# Designing an antibody Fv against a YCII-related protein

The target is a YCII-related domain-containing protein from Actinomycetes.

Target sequence: MKYAMLIFGDDREWSGLSPAEEQDAMKQVYDWYERWQPTGKIADGGAELQPRETAKTVRADGTGQPMISDGPYLELKEVIGAVVMLECDDIDEAARIAATWPLTAGMSALEVRPVMSREQL

Starting Fv, with VH and VL each numbered sequentially: VH: QVQLQQSGPRLVRPSQTLSLTCAISGDSKVIDTGAWSWIRQSPSRGLEWLGRTYYQGRFHDDYAVSVKSRITVNPDTSRNQFTLQLNSVTPEDTALYYCARAPLVGDLPTNLFSYWGQGTLVTVSS VL: QSALTQPASVSGSPGQSITISCTGTSSDVGLSNSVSWYQQHPDKAPKVLLYEVSIRKSGVSSRFSGSKSGNTASLTISGLQAEDQADYHCSSLDSNYLTVFGGGTKLTVL

All structures and effects on binding described here are computed by a model, not measured.

## VH Ala105 and Pro106

What happens with alanine in place of VH Val105 and proline in place of VH Gly106? Predicted affinity is far lower, and the model cannot place the Fv reliably.

In the starting CDR-H3, Val105 rests against target Tyr30 and Tyr33, and the Gly106 backbone hydrogen-bonds to target Tyr33. Alanine offers less nonpolar surface, while proline restricts the backbone and lacks an amide hydrogen. Either could be responsible.

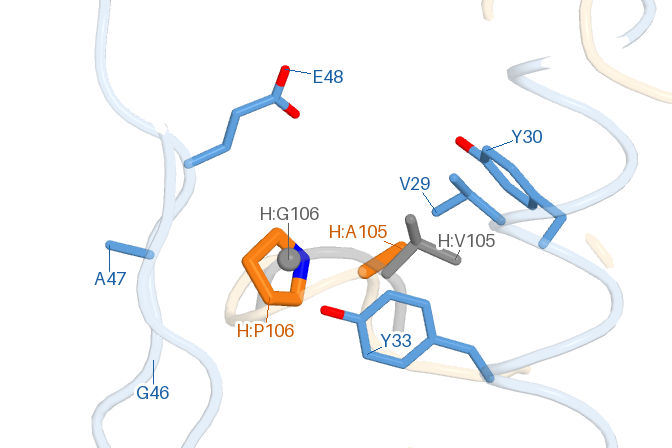
Alanine in place of VH Val105 and proline in place of VH Gly106 near target Tyr30 and Tyr33, with old side chains gray, new ones orange and target residues blue. Here and below, any dashes link polar atoms that lie close in one sampled model; the text follows the consensus of the predictions, so the two can differ.

## VH Ser34, Ser104 and Asn107

How does the starting design respond to serine in place of both VH Gly34 and Leu104, plus asparagine in place of VH Asp107? Computed binding goes down.

VH residue 34 still grazes target Gln37, and the backbone of VH residue 104 still bonds to it. VH Asn107 keeps its contact with target Gly46 and adds a hydrogen bond between their backbones. These contacts do not explain the decline.

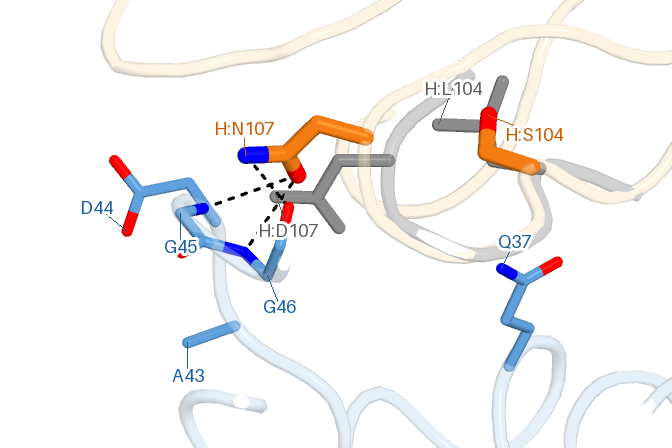
Asparagine in place of VH Asp107 and serine in place of VH Leu104, with target Gln37 and Gly46.

## VH Phe106 and Arg108, VL Asn97

What about phenylalanine in place of VH Gly106, arginine in place of VH Leu108 and asparagine in place of VL Tyr97? The predicted effect is strongly positive, and this variant becomes the parent for further swaps.

VH Phe106 keeps the backbone bond to target Tyr33 and adds packing against target Ala47, Glu48, Ala82, Val84 and Trp101. A ring filling this largely nonpolar pocket is the likeliest explanation, since the other two positions make no lasting contact, though no variant isolates it. Elsewhere, VH Ser114 gains a hydrogen bond to target Glu34, and VL Ser58 gains one to target Lys27.

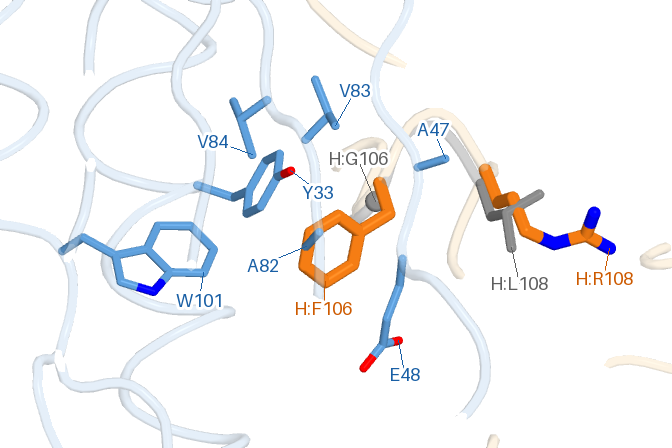
Phenylalanine in place of VH Gly106 and arginine in place of VH Leu108, with target Tyr33, Ala47, Val84 and Trp101.

## VH Ala28, VL Val99

Do alanine in place of VH Ser28 and valine in place of VL Thr99 matter? Predicted affinity is about the same, so the parent stays.

Each swap removes a hydroxyl that had no stable partner on the target. VH Ala28 now brushes target Pro38, while VL Val99 remains outside the interface.

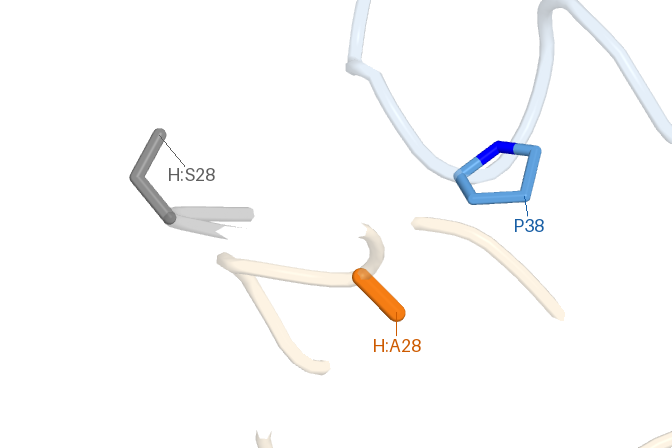
Alanine in place of VH Ser28 near target Pro38, with the parent overlaid on the new pose.

## VH Trp105, VL Glu55 and Asn58

What follows from tryptophan in place of VH Val105, glutamate in place of VL Ile55 and asparagine in place of VL Ser58? Computed binding goes down sharply.

The tryptophan reaches target Met26, Val29 and Glu48 but gives up Tyr33. VL Glu55 loses the isoleucine's packing against target Met26 and Lys27, and VL Asn58 loses the bond to that lysine. VH Arg101 and Pro103 also let go of target Glu34. A bulky ring and a charge at a nonpolar contact may together disturb the fit along the helix.

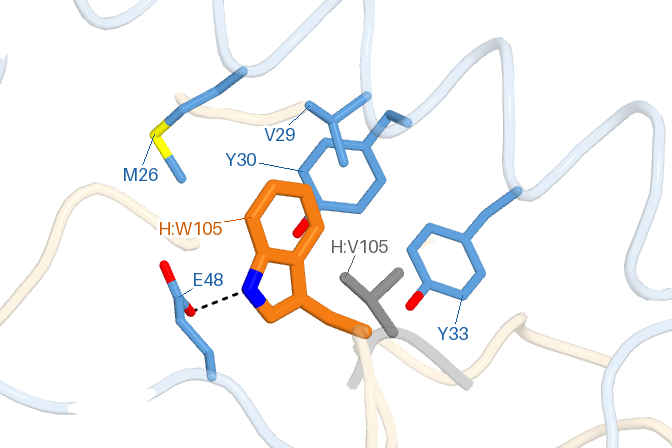
Tryptophan in place of VH Val105, with target Met26, Val29, Tyr30, Tyr33 and Glu48.

## VH Trp59 and Asn107

How do tryptophan in place of VH Phe59 and asparagine in place of VH Asp107 fare? The predicted effect is roughly neutral, and neither is kept.

Neither ring at VH 59 engages the target. VH Asn107, shaped like aspartate, preserves the bonds to the backbone of target Gly45 and Gly46 and adds one to target Asp44. This suggests that the position does not need a negative charge.

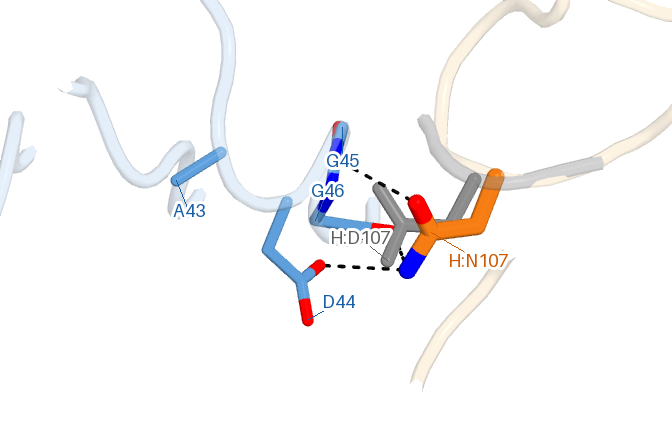
Asparagine in place of VH Asp107 beside target Asp44, Gly45 and Gly46.

## VH Phe34 and Ala104, VL Arg54

What comes of phenylalanine in place of VH Gly34, alanine in place of VH Leu104 and arginine in place of VL Ser54? Predicted affinity is lower.

VH Phe34 gains packing against target Gln37 and Pro38, VH Ala104 retains the backbone bond to that glutamine, and VL Arg54 still engages target Gln23. However, VH Arg101 loses its bonds to target Glu34 and Gln37, and VH Pro103 leaves the glutamate. The new contacts may displace more useful ones.

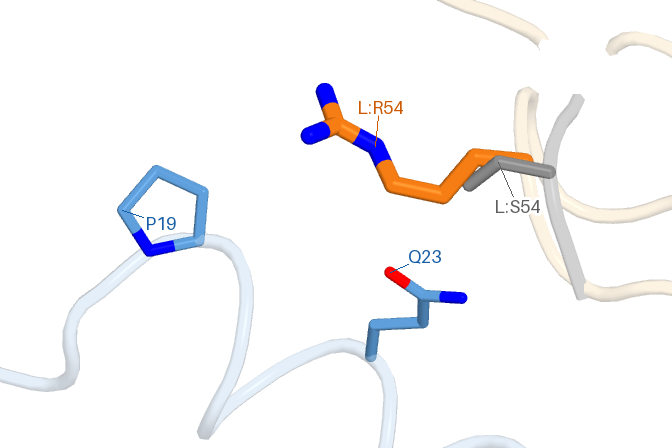
Arginine in place of VL Ser54, with target Pro19 and Gln23.

## VH Lys55 and Gly107, VL Lys55

What if lysine stands in place of both VH Tyr55 and VL Ile55, with glycine in place of VH Asp107? The predicted effect is strongly negative, and no dependable model of the complex emerges.

In the parent, VH Tyr55 only skims target Asp44, but VH Asp107 holds the target's Gly45–Gly46 loop and VL Ile55 lies against target Gln23, Met26 and Lys27. Disrupting two separate patches plausibly outweighs any attraction between lysine and target Asp44.

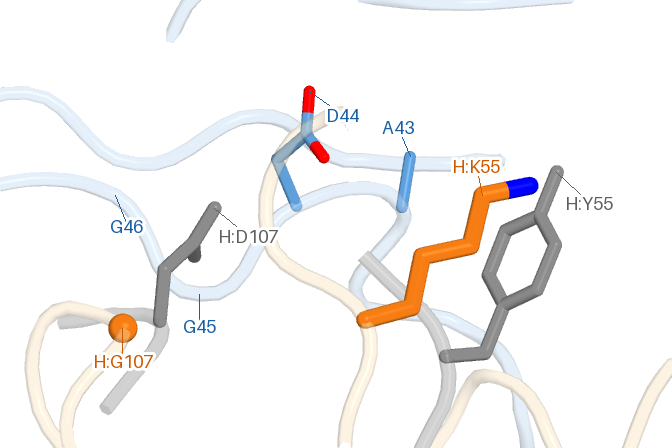
Glycine in place of VH Asp107 and lysine in place of VH Tyr55, with target Asp44, Gly45 and Gly46.

## VH Arg55 and Arg56

What does arginine in place of both VH Tyr55 and Gln56 do? Computed binding is essentially unchanged, and the parent is retained.

Both original CDR-H2 residues touch target Asp44 only lightly. VH Arg56 does likewise, and VH Arg55 has no lasting contact. Positive charge near an acid does not guarantee a salt bridge.

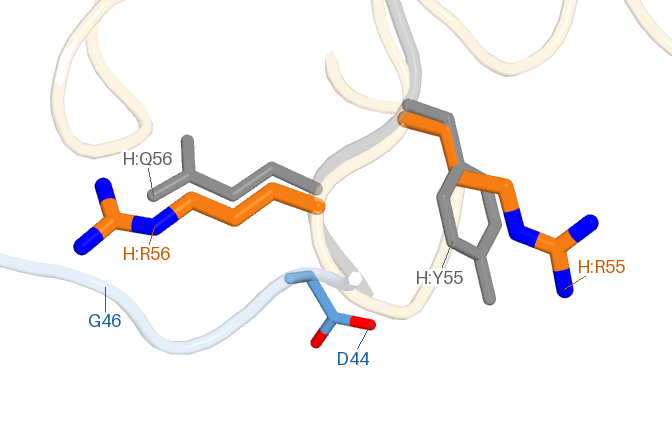
Arginine in place of VH Tyr55 and Gln56, with target Asp44 and Gly46.

## VH Ile27 and Pro114

Where do isoleucine in place of VH Asp27 and proline in place of VH Ser114 lead? Predicted affinity is higher, and both swaps pass into the new parent.

VH Ile27 settles against target Pro38, a nonpolar contact the aspartate did not make. VH Pro114 gives up the serine's hydrogen bond to target Glu34, and the VH Arg101 salt bridge goes too. The new packing, or perhaps a stiffer CDR-H3, seems to outweigh those losses.

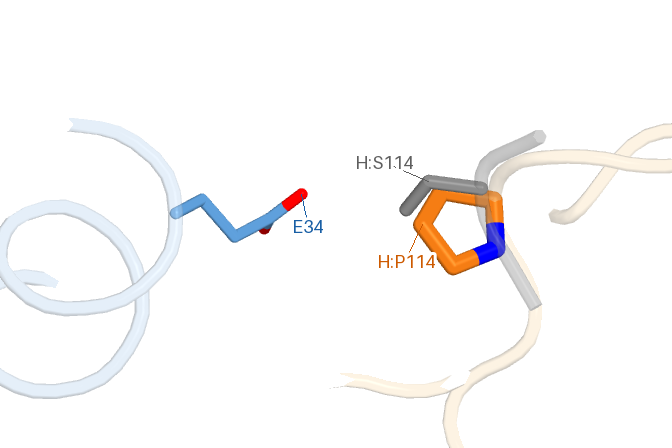
Proline in place of VH Ser114 near target Glu34.

## VH Gln107 and His112

How does this parent take glutamine in place of VH Asp107 and histidine in place of VH Leu112? Computed binding goes far down.

VH Gln107 still bonds to the backbone of target Gly46 but no longer to Gly45, and VH Gly57 loses its bond to target Asp44. VH His112 meets target Tyr30, as leucine did. Glutamine may be too long for the loop, or histidine too polar for its contact.

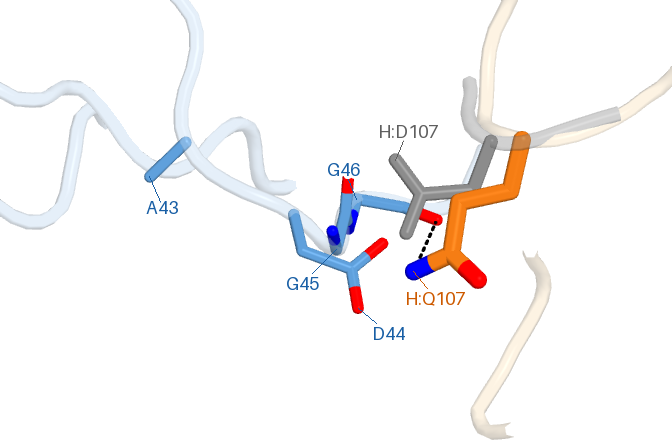
Glutamine in place of VH Asp107 beside target Asp44, Gly45 and Gly46.

## VH Ala28 and Asn32

What results from alanine in place of VH Ser28, now paired with asparagine in place of VH Asp32? Computed binding goes up, making this variant the parent.

Where serine made only glancing contact, VH Ala28 forms a backbone-to-backbone bond with target Pro38 and leans on Thr39. VH Asn32 newly meets target Ala43 and Asp44, perhaps because repulsion between two aspartates is gone. An earlier variant with Ala28 was neutral, so the gain may depend on Asn32 or on the changed parent.

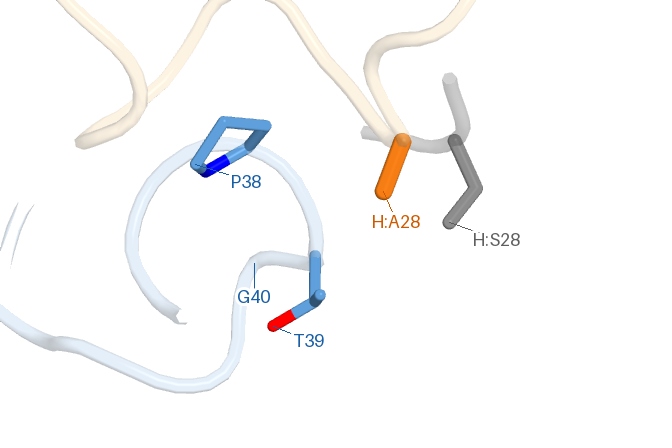
Alanine in place of VH Ser28, with target Pro38, Thr39 and Gly40.

## VH His104, Phe112 and Phe114

What about histidine in place of VH Leu104, with phenylalanine in place of both VH Leu112 and Pro114? Predicted affinity is much lower.

VH His104 and Phe112 keep their respective contacts with target Gln37 and Tyr30, and VH Phe114 gains packing against target Glu34. Although other contacts form along the helix, the binder loses some with target Pro38, Ala43 and Gly46. Three larger rings may shift the Fv away from the target's loop.

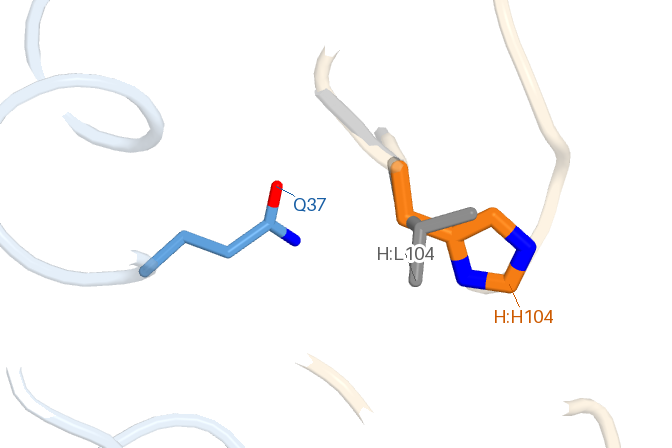
Histidine in place of VH Leu104 near target Gln37.

## VH Asp27 and Gly107

What is the effect of aspartate in place of VH Ile27 and glycine in place of VH Asp107? The predicted effect is negative.

VH Asp27 still reaches target Pro38, but VH Gly107, with no side chain, loses hold of target Asp44, Gly45 and Gly46. VH Ala28 also parts from target Pro38 and Thr39. Both losses probably contribute.

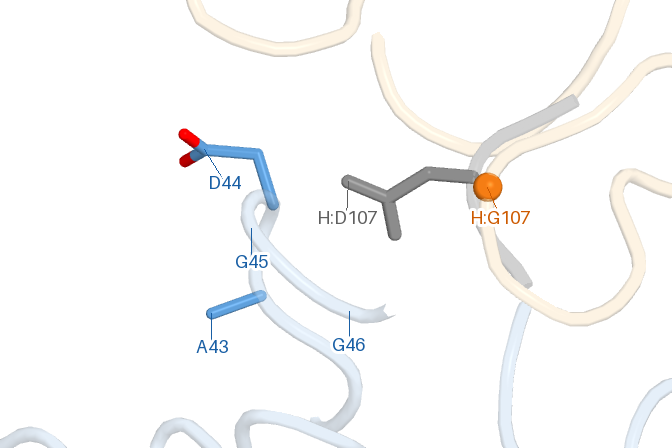
Glycine in place of VH Asp107 beside target Asp44, Gly45 and Gly46.

## VH Asp27 and Lys55, VL Lys55

How does aspartate in place of VH Ile27 combine with lysine in place of both VH Tyr55 and VL Ile55? Predicted affinity is far lower, and the Fv's placement becomes uncertain.

The parent's three residues rest against target Pro38, Asp44 and the helix around Met26, respectively. Making all three charged may spoil that packing. Both variants with this lysine pair lose heavily, which casts suspicion on the pair without singling out either swap.

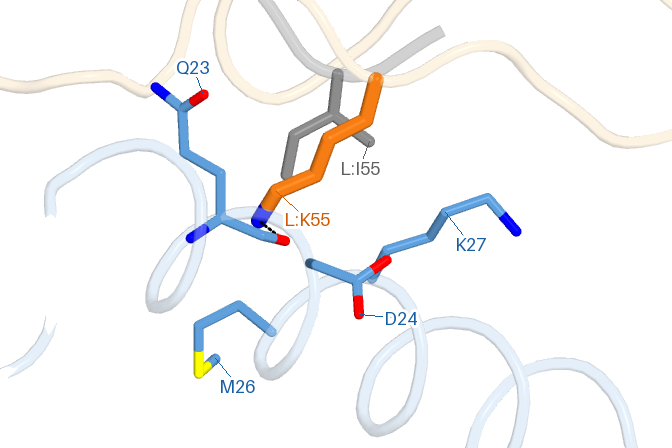
Lysine in place of VL Ile55, with target Gln23, Met26 and Lys27.

## The resulting design and what the target favors

The best design carries VH Ile27, Ala28, Asn32, Phe106, Arg108 and Pro114, plus VL Asn97. Its predicted affinity is far higher than the start's, and its interface is modelled with confidence.

Final sequence: VH: QVQLQQSGPRLVRPSQTLSLTCAISGIAKVINTGAWSWIRQSPSRGLEWLGRTYYQGRFHDDYAVSVKSRITVNPDTSRNQFTLQLNSVTPEDTALYYCARAPLVFDRPTNLFPYWGQGTLVTVSS VL: QSALTQPASVSGSPGQSITISCTGTSSDVGLSNSVSWYQQHPDKAPKVLLYEVSIRKSGVSSRFSGSKSGNTASLTISGLQAEDQADYHCSSLDSNNLTVFGGGTKLTVL

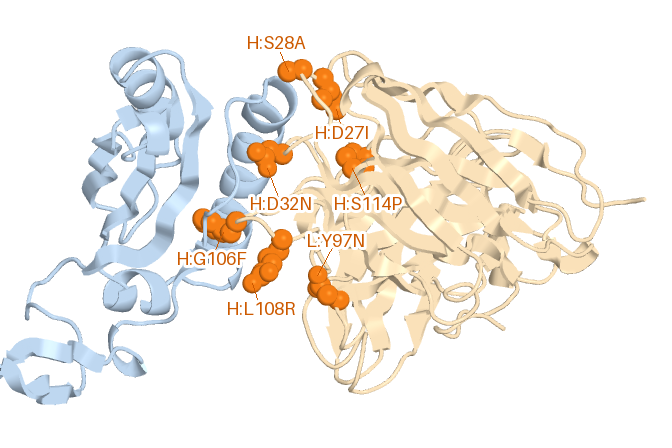
The final complex, with the target pale blue, the binder pale orange and side chains that differ from the start as orange spheres.

The predictions favor an interface centered on CDR-H3. It has an aromatic ring at VH 106 for the pocket by target Val84 and Trp101, and a short hydrogen-bonding side chain at VH 107, aspartate or possibly asparagine, for the target's Gly45–Gly46 backbone. Modest aliphatic side chains at VH 105, VH 112 and VL 55 cover the target helix from Gln23 to Tyr33. VH Arg101 again pairs with target Glu34 in the final complex, though that bridge appears dispensable.

In CDR-H1, the predictions favor uncharged residues: nonpolar VH 27 against target Pro38, small VH 28 beside it, and an amide at VH 32 near target Asp44. They disfavor combinations that crowd CDR-H3 with further rings, put proline at VH 106, lengthen or remove the VH 107 side chain, or place a charge at VL 55.